Mutating a minibinder against 3-hydroxyacyl-thioester dehydratase Z

The target was the bacterial enzyme 3-hydroxyacyl-thioester dehydratase Z. Its binding site combined an exposed strand and the loop following it with a neighboring patch of helices and loops.

Target sequence: MKHYPTLAGLEALVGQELGLTDWISIDQQRIALFAQATGDHQWIHVDPARAAAGPFGATVAHGFLTLSLLPLFFERSFAIDDVRLGINYGLNKVRFTAPVRVGSRLRGRFVLCGFQALEGGAQLTVEATIELEGSERPACVAETVSRRYV

Starting binder, 91 residues: GEAELWLKAWDLRLKIDDEADTWEDRLNEVIVLQQLREDDNGNLRIIIYMNGGATDEDAEKVKEKAEAVMDEMGISEDEQEKIPIVVIILR

Here is the predicted structure of the unmutated complex.
């Protein structure tokens, strides 16, 4: 967990890593809950017997499940101590670049890519990389946009 | 079989992502995400979502470039028909 004393100070850090989390593991129960919550019951996620004979040799997490972990990873990676309000504005693009087999471990890496001053705050563009343990490709890369106010 | 076609479609989607980095900057900037989906009948498709700044011409170009990747990979005409490319502009 890394702390930055001020939002304004981040402008000088464009291009730099803001934080990196510890690993978390993804089990079948979490995948099943996500399937139930979203209605995405594709067999590659929820049918272990069929998935064992499938393209990945095991069930895999939904790409959107991995993306949905960004708030958790963000909260555990870094904080900006003078920010009073943070608004998730959106995502510019998302890439799902490796299958996340059940039992895999993931972590979040955040790189500041853009800083745009606003009245009372700033818009931040942060590249979030969800790393997959043991893989050359990440599980997910997302260009996130948030607005922070002091 | 089923697993082989799935893996081929997955690899195709990854190669489209990789090649999009080399496409015209405008096209790369408007691609939001891709998904590989299977419908209730078991039919596969690759869906390329573009942001609202994309034009219909951008979508046509992206579809053409993505389909050219199938040819590059040596995916047969019969298999290409089983993995249609769908481009959606988020408006």
């Amino acid at each position: 967990m890394k702390h930055y004393p001020t939002l304004a100070g981040l402008e000088a850090l464009v291009g730099q890593e803001l934080g990196l989390t510890d690993w978390i593991s993804i089990d079948q129960q979490r995948i099943a809950l996500f399937a139930q919550a979203t209605g995405d019951h594709q067999w590659i996620h929820v049918d272990p017997a069929r998935a064992a004979a499938g393209p990945f040799g095991a069930t895999v997490a939904h790409g959107f499940l991995t993306l949905s972990l960004l708030p958790l990873f963000f909260e555990r990676s870094f904080a900006i101590d003078d920010v009073r309000l943070g608004i998730n504005y959106g995502l510019n693009k998302v890439r799902f670049t490796a299958p996340v087999r059940v039992g895999s471990r993931l972590r979040g890496r955040f790189v500041l890519c853009g800083f745009q001053a606003l009245e009372g705050g700033a818009q931040l563009t942060v590249e979030a990389t969800i790393e997959l343990e043991g893989s050359e490709r990440p599980a997910c890369v997302a260009e996130t946009v948030s607005r922070r106010y002091v | 079989g089923e697993a082989e076609l799935w893996l081929k479609a997955w690899d195709l989607r990854l190669k489209i992502d990789d090649e999009a980095d080399t496409w015209e900057d405008r096209l790369n900037e408007v691609i939001v995400l891709q998904q590989l989906r299977e419908d209730d009948n078991g039919n596969l498709r690759i869906i390329i979502y573009m942001n609202g700044g994309a034009t219909d011409e951008d979508a046509e170009k992206v579809k053409e470039k993505a389909e050219a990747v199938m040819d590059e990979m040596g995916i047969s005409e019969d298999e290409q028909e089983k993995i249609p490319i769908v481009v959606i502009i988020l408006r």

The binder's first helix lay across the target from Trp43 and Pro55 to Arg95 and Pro99, while its first strand made backbone hydrogen bonds with the target's Val94 and Arg95. Nothing here was measured: all structures and outcomes were computed. Each step made one mutation in the running best, initially the starting binder.

Step 1 put isoleucine in place of the binder's Leu7, a first-helix residue resting on the target's Pro55. The running best was predicted to remain the better binder. Ile7 still met Pro55, and the binder's Leu33 picked up the target's Phe64 and Phe96, but the binder's Ala3 left the target's Gly54. Branching nearer the backbone may have changed how the helix sat.

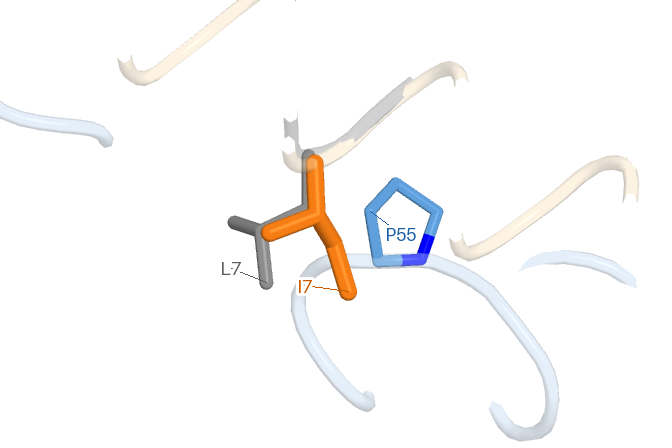
Isoleucine in place of Leu7 beside Pro55, with the old side chain gray, the new one orange and the target blue. Here and below, any dashes link polar atoms that lie close in one sampled model; some don't hold up in repeat predictions, and the text doesn't count them.

Step 2 tried aspartate in place of the binder's Glu29, in the second helix, which had no steady contact with the target. This form was predicted to perform on a par with the running best and was not kept. Asp29 made no lasting contact either, so shortening the acid probably mattered little.

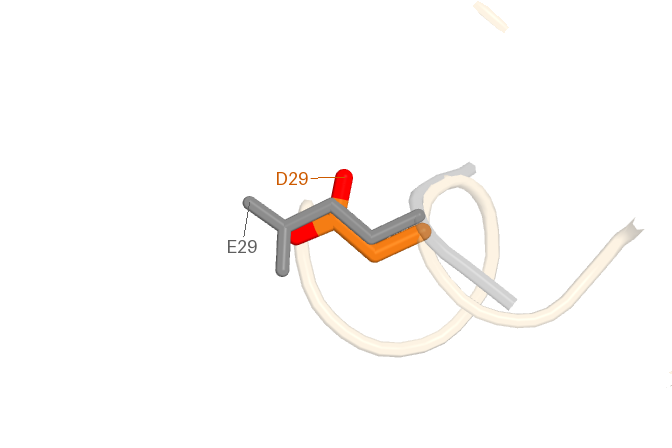
Aspartate in place of Glu29, with no target residue near enough to draw.

Step 3 introduced isoleucine in place of the binder's Asp17, a first-helix residue that lay against the target's Arg95 and formed a salt bridge with it. The variant was expected to bind more avidly and became the running best. Ile17 gave up the salt bridge but still leaned on Arg95, while the binder's Leu33 and Gln34 gained the target's Phe96 and Arg95, respectively. Nonpolar packing against arginine's hydrocarbon stem may have been worth more than an exposed charge pair.

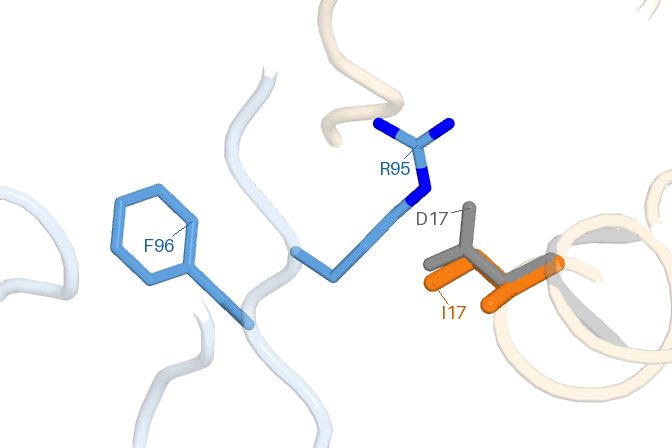
Isoleucine in place of Asp17, with the target's Arg95 and Phe96.

Step 4 placed tyrosine in place of the binder's Leu14, which sat in the first helix against the target's Thr97. The modeled binder held on far more loosely, so leucine stayed. Tyr14 reached the target's Thr97, Ala98 and Pro99, yet the binder's Ala3 lost the target's Gly54. The ring may have propped the helix out of position.

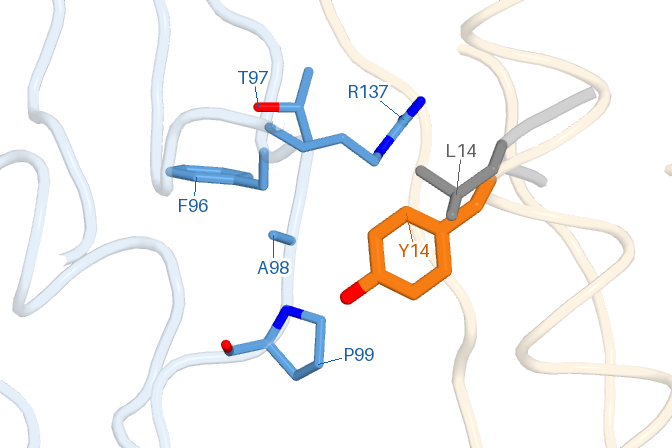
Tyrosine in place of Leu14, with the target's Phe96, Thr97, Ala98, Pro99 and Arg137.

Step 5 modeled leucine in place of the binder's Arg13, a first-helix residue hydrogen-bonded to the backbone of the target's Phe96. It appeared to impair predicted binding and was dropped. Leu13 found no steady partner, and although the binder's Ile17 gained the target's Thr97, the binder's Trp6 lost the target's Trp43. Leucine's side chain cannot hydrogen-bond, which likely explained the cost.

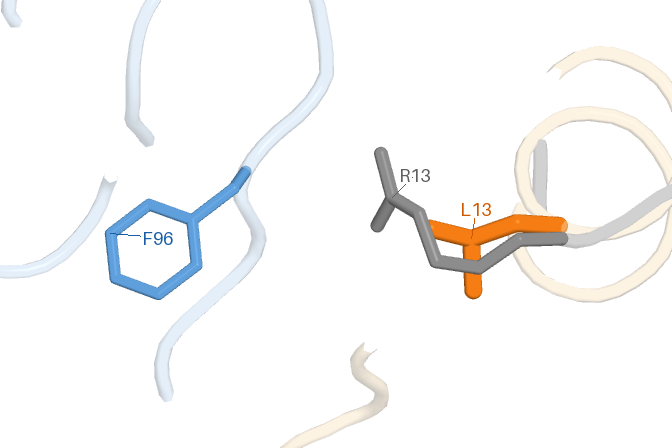
Leucine in place of Arg13, with the target's Phe96.

Step 6 used proline in place of the binder's Leu7, which only grazed the target's Pro55 in the running best. The predicted outcome was a loss of affinity, and leucine stayed. Pro7 nestled against Pro55, but the binder's Glu2 lost its salt bridge to the target's Arg50, and the binder's Ala3 lost the target's Gly54. Proline lacks the amide hydrogen a helix relies on and probably distorted this end.

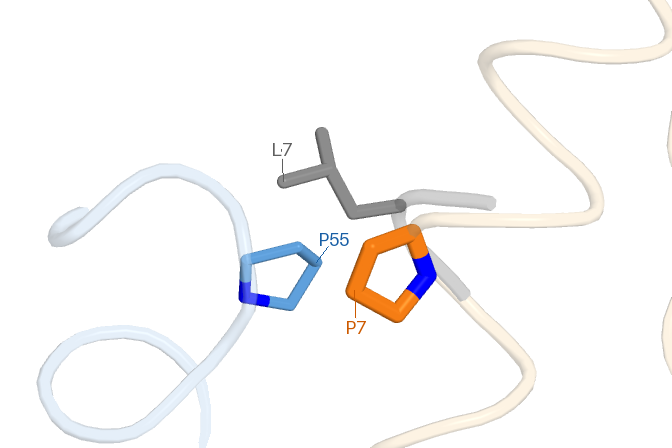
Proline in place of Leu7, with the target's Pro55.

Step 7 put tyrosine in place of the binder's Arg13, the hydrogen-bond partner of the target's Phe96 backbone. The variant was predicted to outperform the running best and replaced it. Tyr13 preserved that bond, the binder's Ile17 gained the target's Thr97, and the binder's Gln34 let go of the target's Arg95. Since leucine had also brought Ile17 onto Thr97, the benefit more likely came from making the bond with a stiffer, uncharged side chain.

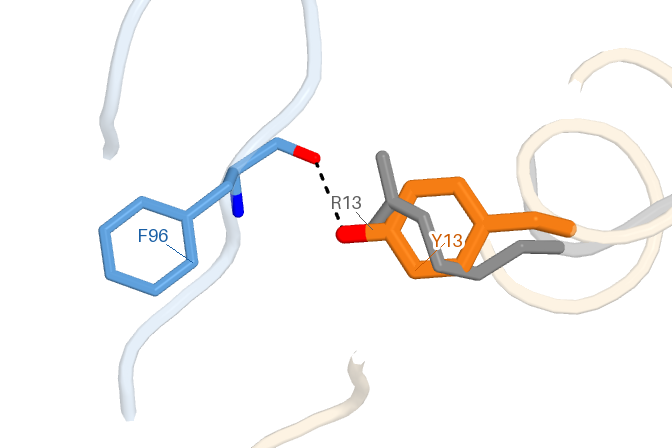
Tyrosine in place of Arg13, with the target's Phe96.

Step 8 tried aspartate in place of the binder's Ala68, a third-helix residue with no persistent target contact. Its computed performance was level with the running best, and it was not adopted. Asp68 also stayed clear of the target, presumably leaving the new charge nothing to act on.

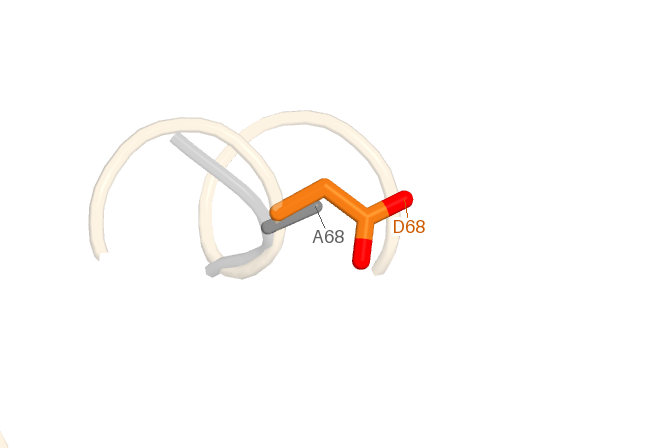
Aspartate in place of Ala68, with no target residue within drawing range.

Step 9 introduced aspartate in place of the binder's Asn28, which brushed the target's Arg95 from the second helix. The variant was expected to bind about as well as the running best and was not retained. Asp28 formed salt bridges with the target's Lys93 and Arg95, and the binder's Ile31 settled against Arg95. These charge pairs may only have repaid the cost of stripping water from them.

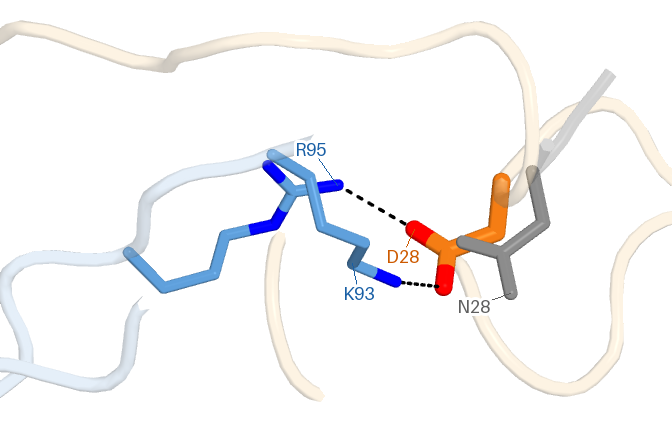
Aspartate in place of Asn28, with the target's Lys93 and Arg95.

Step 10 returned to tyrosine in place of the binder's Leu14, which now touched both Thr97 and Arg137 of the target. The modeled grip was looser, and the mutation was discarded. Tyr14 met the target's Thr97, Ala98 and Pro99 but not Arg137. The binder's Trp10 traded the target's Ala98 for Pro55, and the binder's Ile31 gained the target's Arg95. However, the binder's Ala3 and Trp6 lost the target's Gly54 and Ile44, again suggesting a displaced helix.

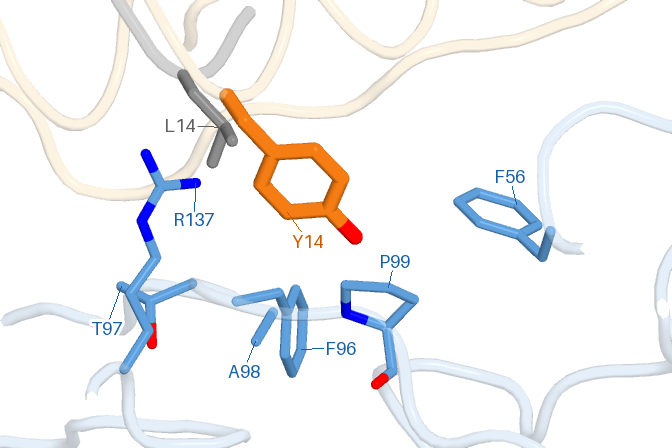
Tyrosine in place of Leu14, with the target's Phe56, Phe96, Thr97, Ala98, Pro99 and Arg137.

Step 11 modeled phenylalanine in place of the binder's Leu7, which lay on the target's Pro55. This appeared to weaken predicted binding, so leucine remained. Phe7 touched the same proline and nothing else shifted, leaving the loss unexplained by the contacts.

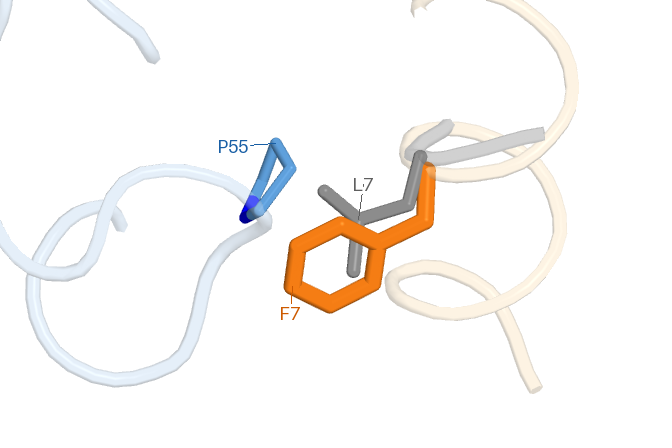
Phenylalanine in place of Leu7, with the target's Pro55.

Step 12 revisited aspartate in place of the binder's Glu29, still without a regular target partner. The prediction was no real change in affinity, and glutamate stayed. Asp29 again engaged nothing, consistent with a position outside the interface.

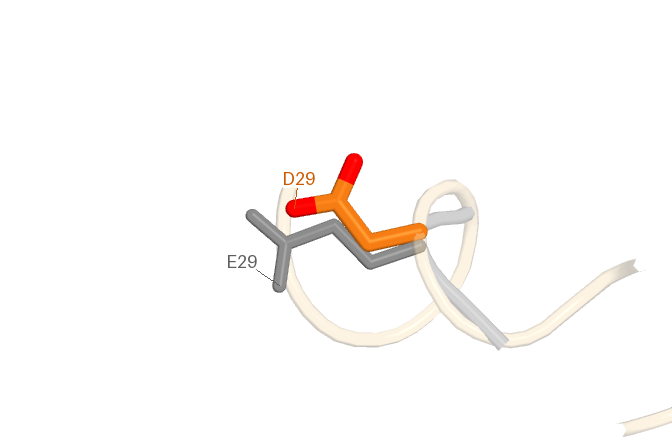
Aspartate in place of Glu29, with no target residue close enough to show.

Step 13 put aspartate in place of the binder's Glu38, a first-strand residue hydrogen-bonded to the target's Trp43 and, through backbone, to Gln42. The running best was predicted to be the better binder and was retained. Asp38 kept both bonds, so the contacts did not explain the drop, though a shorter side chain might have reached with poorer geometry.

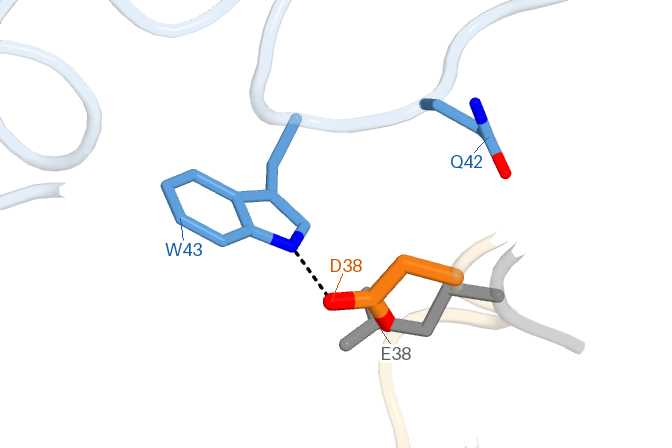
Aspartate in place of Glu38, with the target's Gln42 and Trp43.

Step 14 tried asparagine in place of the binder's Leu33, a first-strand residue tucked against the target's Phe64, Val94 and Phe96. This form performed worse in the prediction and was set aside. Asn33 exchanged that packing for a hydrogen bond to the Val94 backbone. The binder's Asp21 gained a salt bridge with the target's Arg95, but the binder's Ile31 and Val32 lost their backbone bonds to it. Removing a hydrophobic anchor probably loosened the strand.

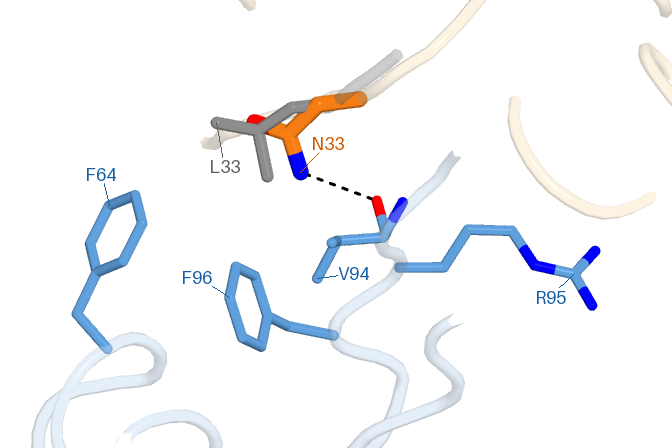
Asparagine in place of Leu33, with the target's Phe64, Val94, Arg95 and Phe96.

Step 15 introduced histidine in place of the binder's Leu14, the neighbor of the target's Thr97 and Arg137. The variant was expected to bind far less avidly and was not kept. His14 touched only Thr97, while the binder's Ala3, Trp10 and Ile17 lost the target's Gly54, Ala98 and Thr97, respectively. As with tyrosine, a rigid ring bearing polar atoms seemed a poor fit.

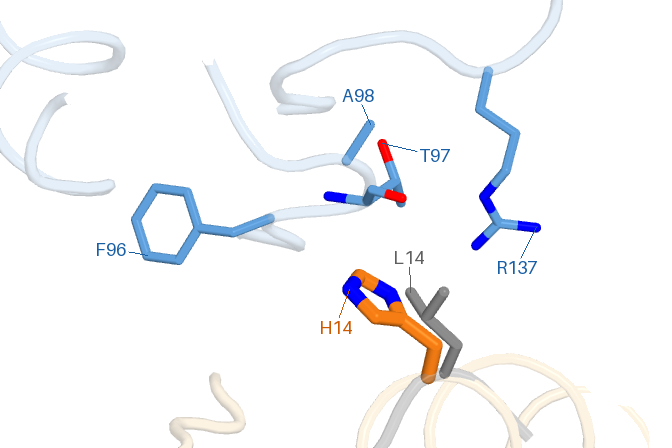
Histidine in place of Leu14, with the target's Phe96, Thr97, Ala98 and Arg137.

The overall best carried isoleucine in place of Asp17 and tyrosine in place of Arg13. It was predicted to bind far better than the starting binder, with a confidently modeled interface.

Final binder: GEAELWLKAWDLYLKIIDEADTWEDRLNEVIVLQQLREDDNGNLRIIIYMNGGATDEDAEKVKEKAEAVMDEMGISEDEQEKIPIVVIILR

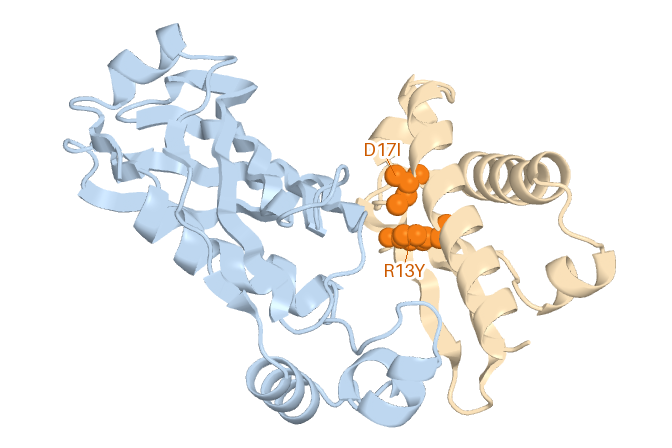
The whole final complex, with the target pale blue, the binder pale orange and the changed side chains as orange spheres.

For this target, the predictions favored a mostly nonpolar helix face beside a backbone-paired strand. On the binder's helix, they favored a hydrogen-bonding side chain at 13 for the target's Phe96 backbone, with tyrosine ahead of arginine. They also favored leucine at 14 and isoleucine at 17 against the target's Thr97, and leucine at 7 by its Pro55. On the strand, they preferred leucine at 33 against the target's Phe64, Val94 and Phe96, and glutamate at 38 for its Trp43. The binder's Trp6 and Trp10, its Val32 backbone bonds and its salt bridges from Glu2, Asp18 and Arg37 also carried the modeled interface, but those residues were never varied.

The predictions argued against tyrosine or histidine at binder position 14, leucine at 13, isoleucine, proline or phenylalanine at 7, asparagine at 33 and a shorter acid at 38. Extra salt bridges to the target's Lys93 and Arg95 brought no computed gain, and neither did changes away from the interface.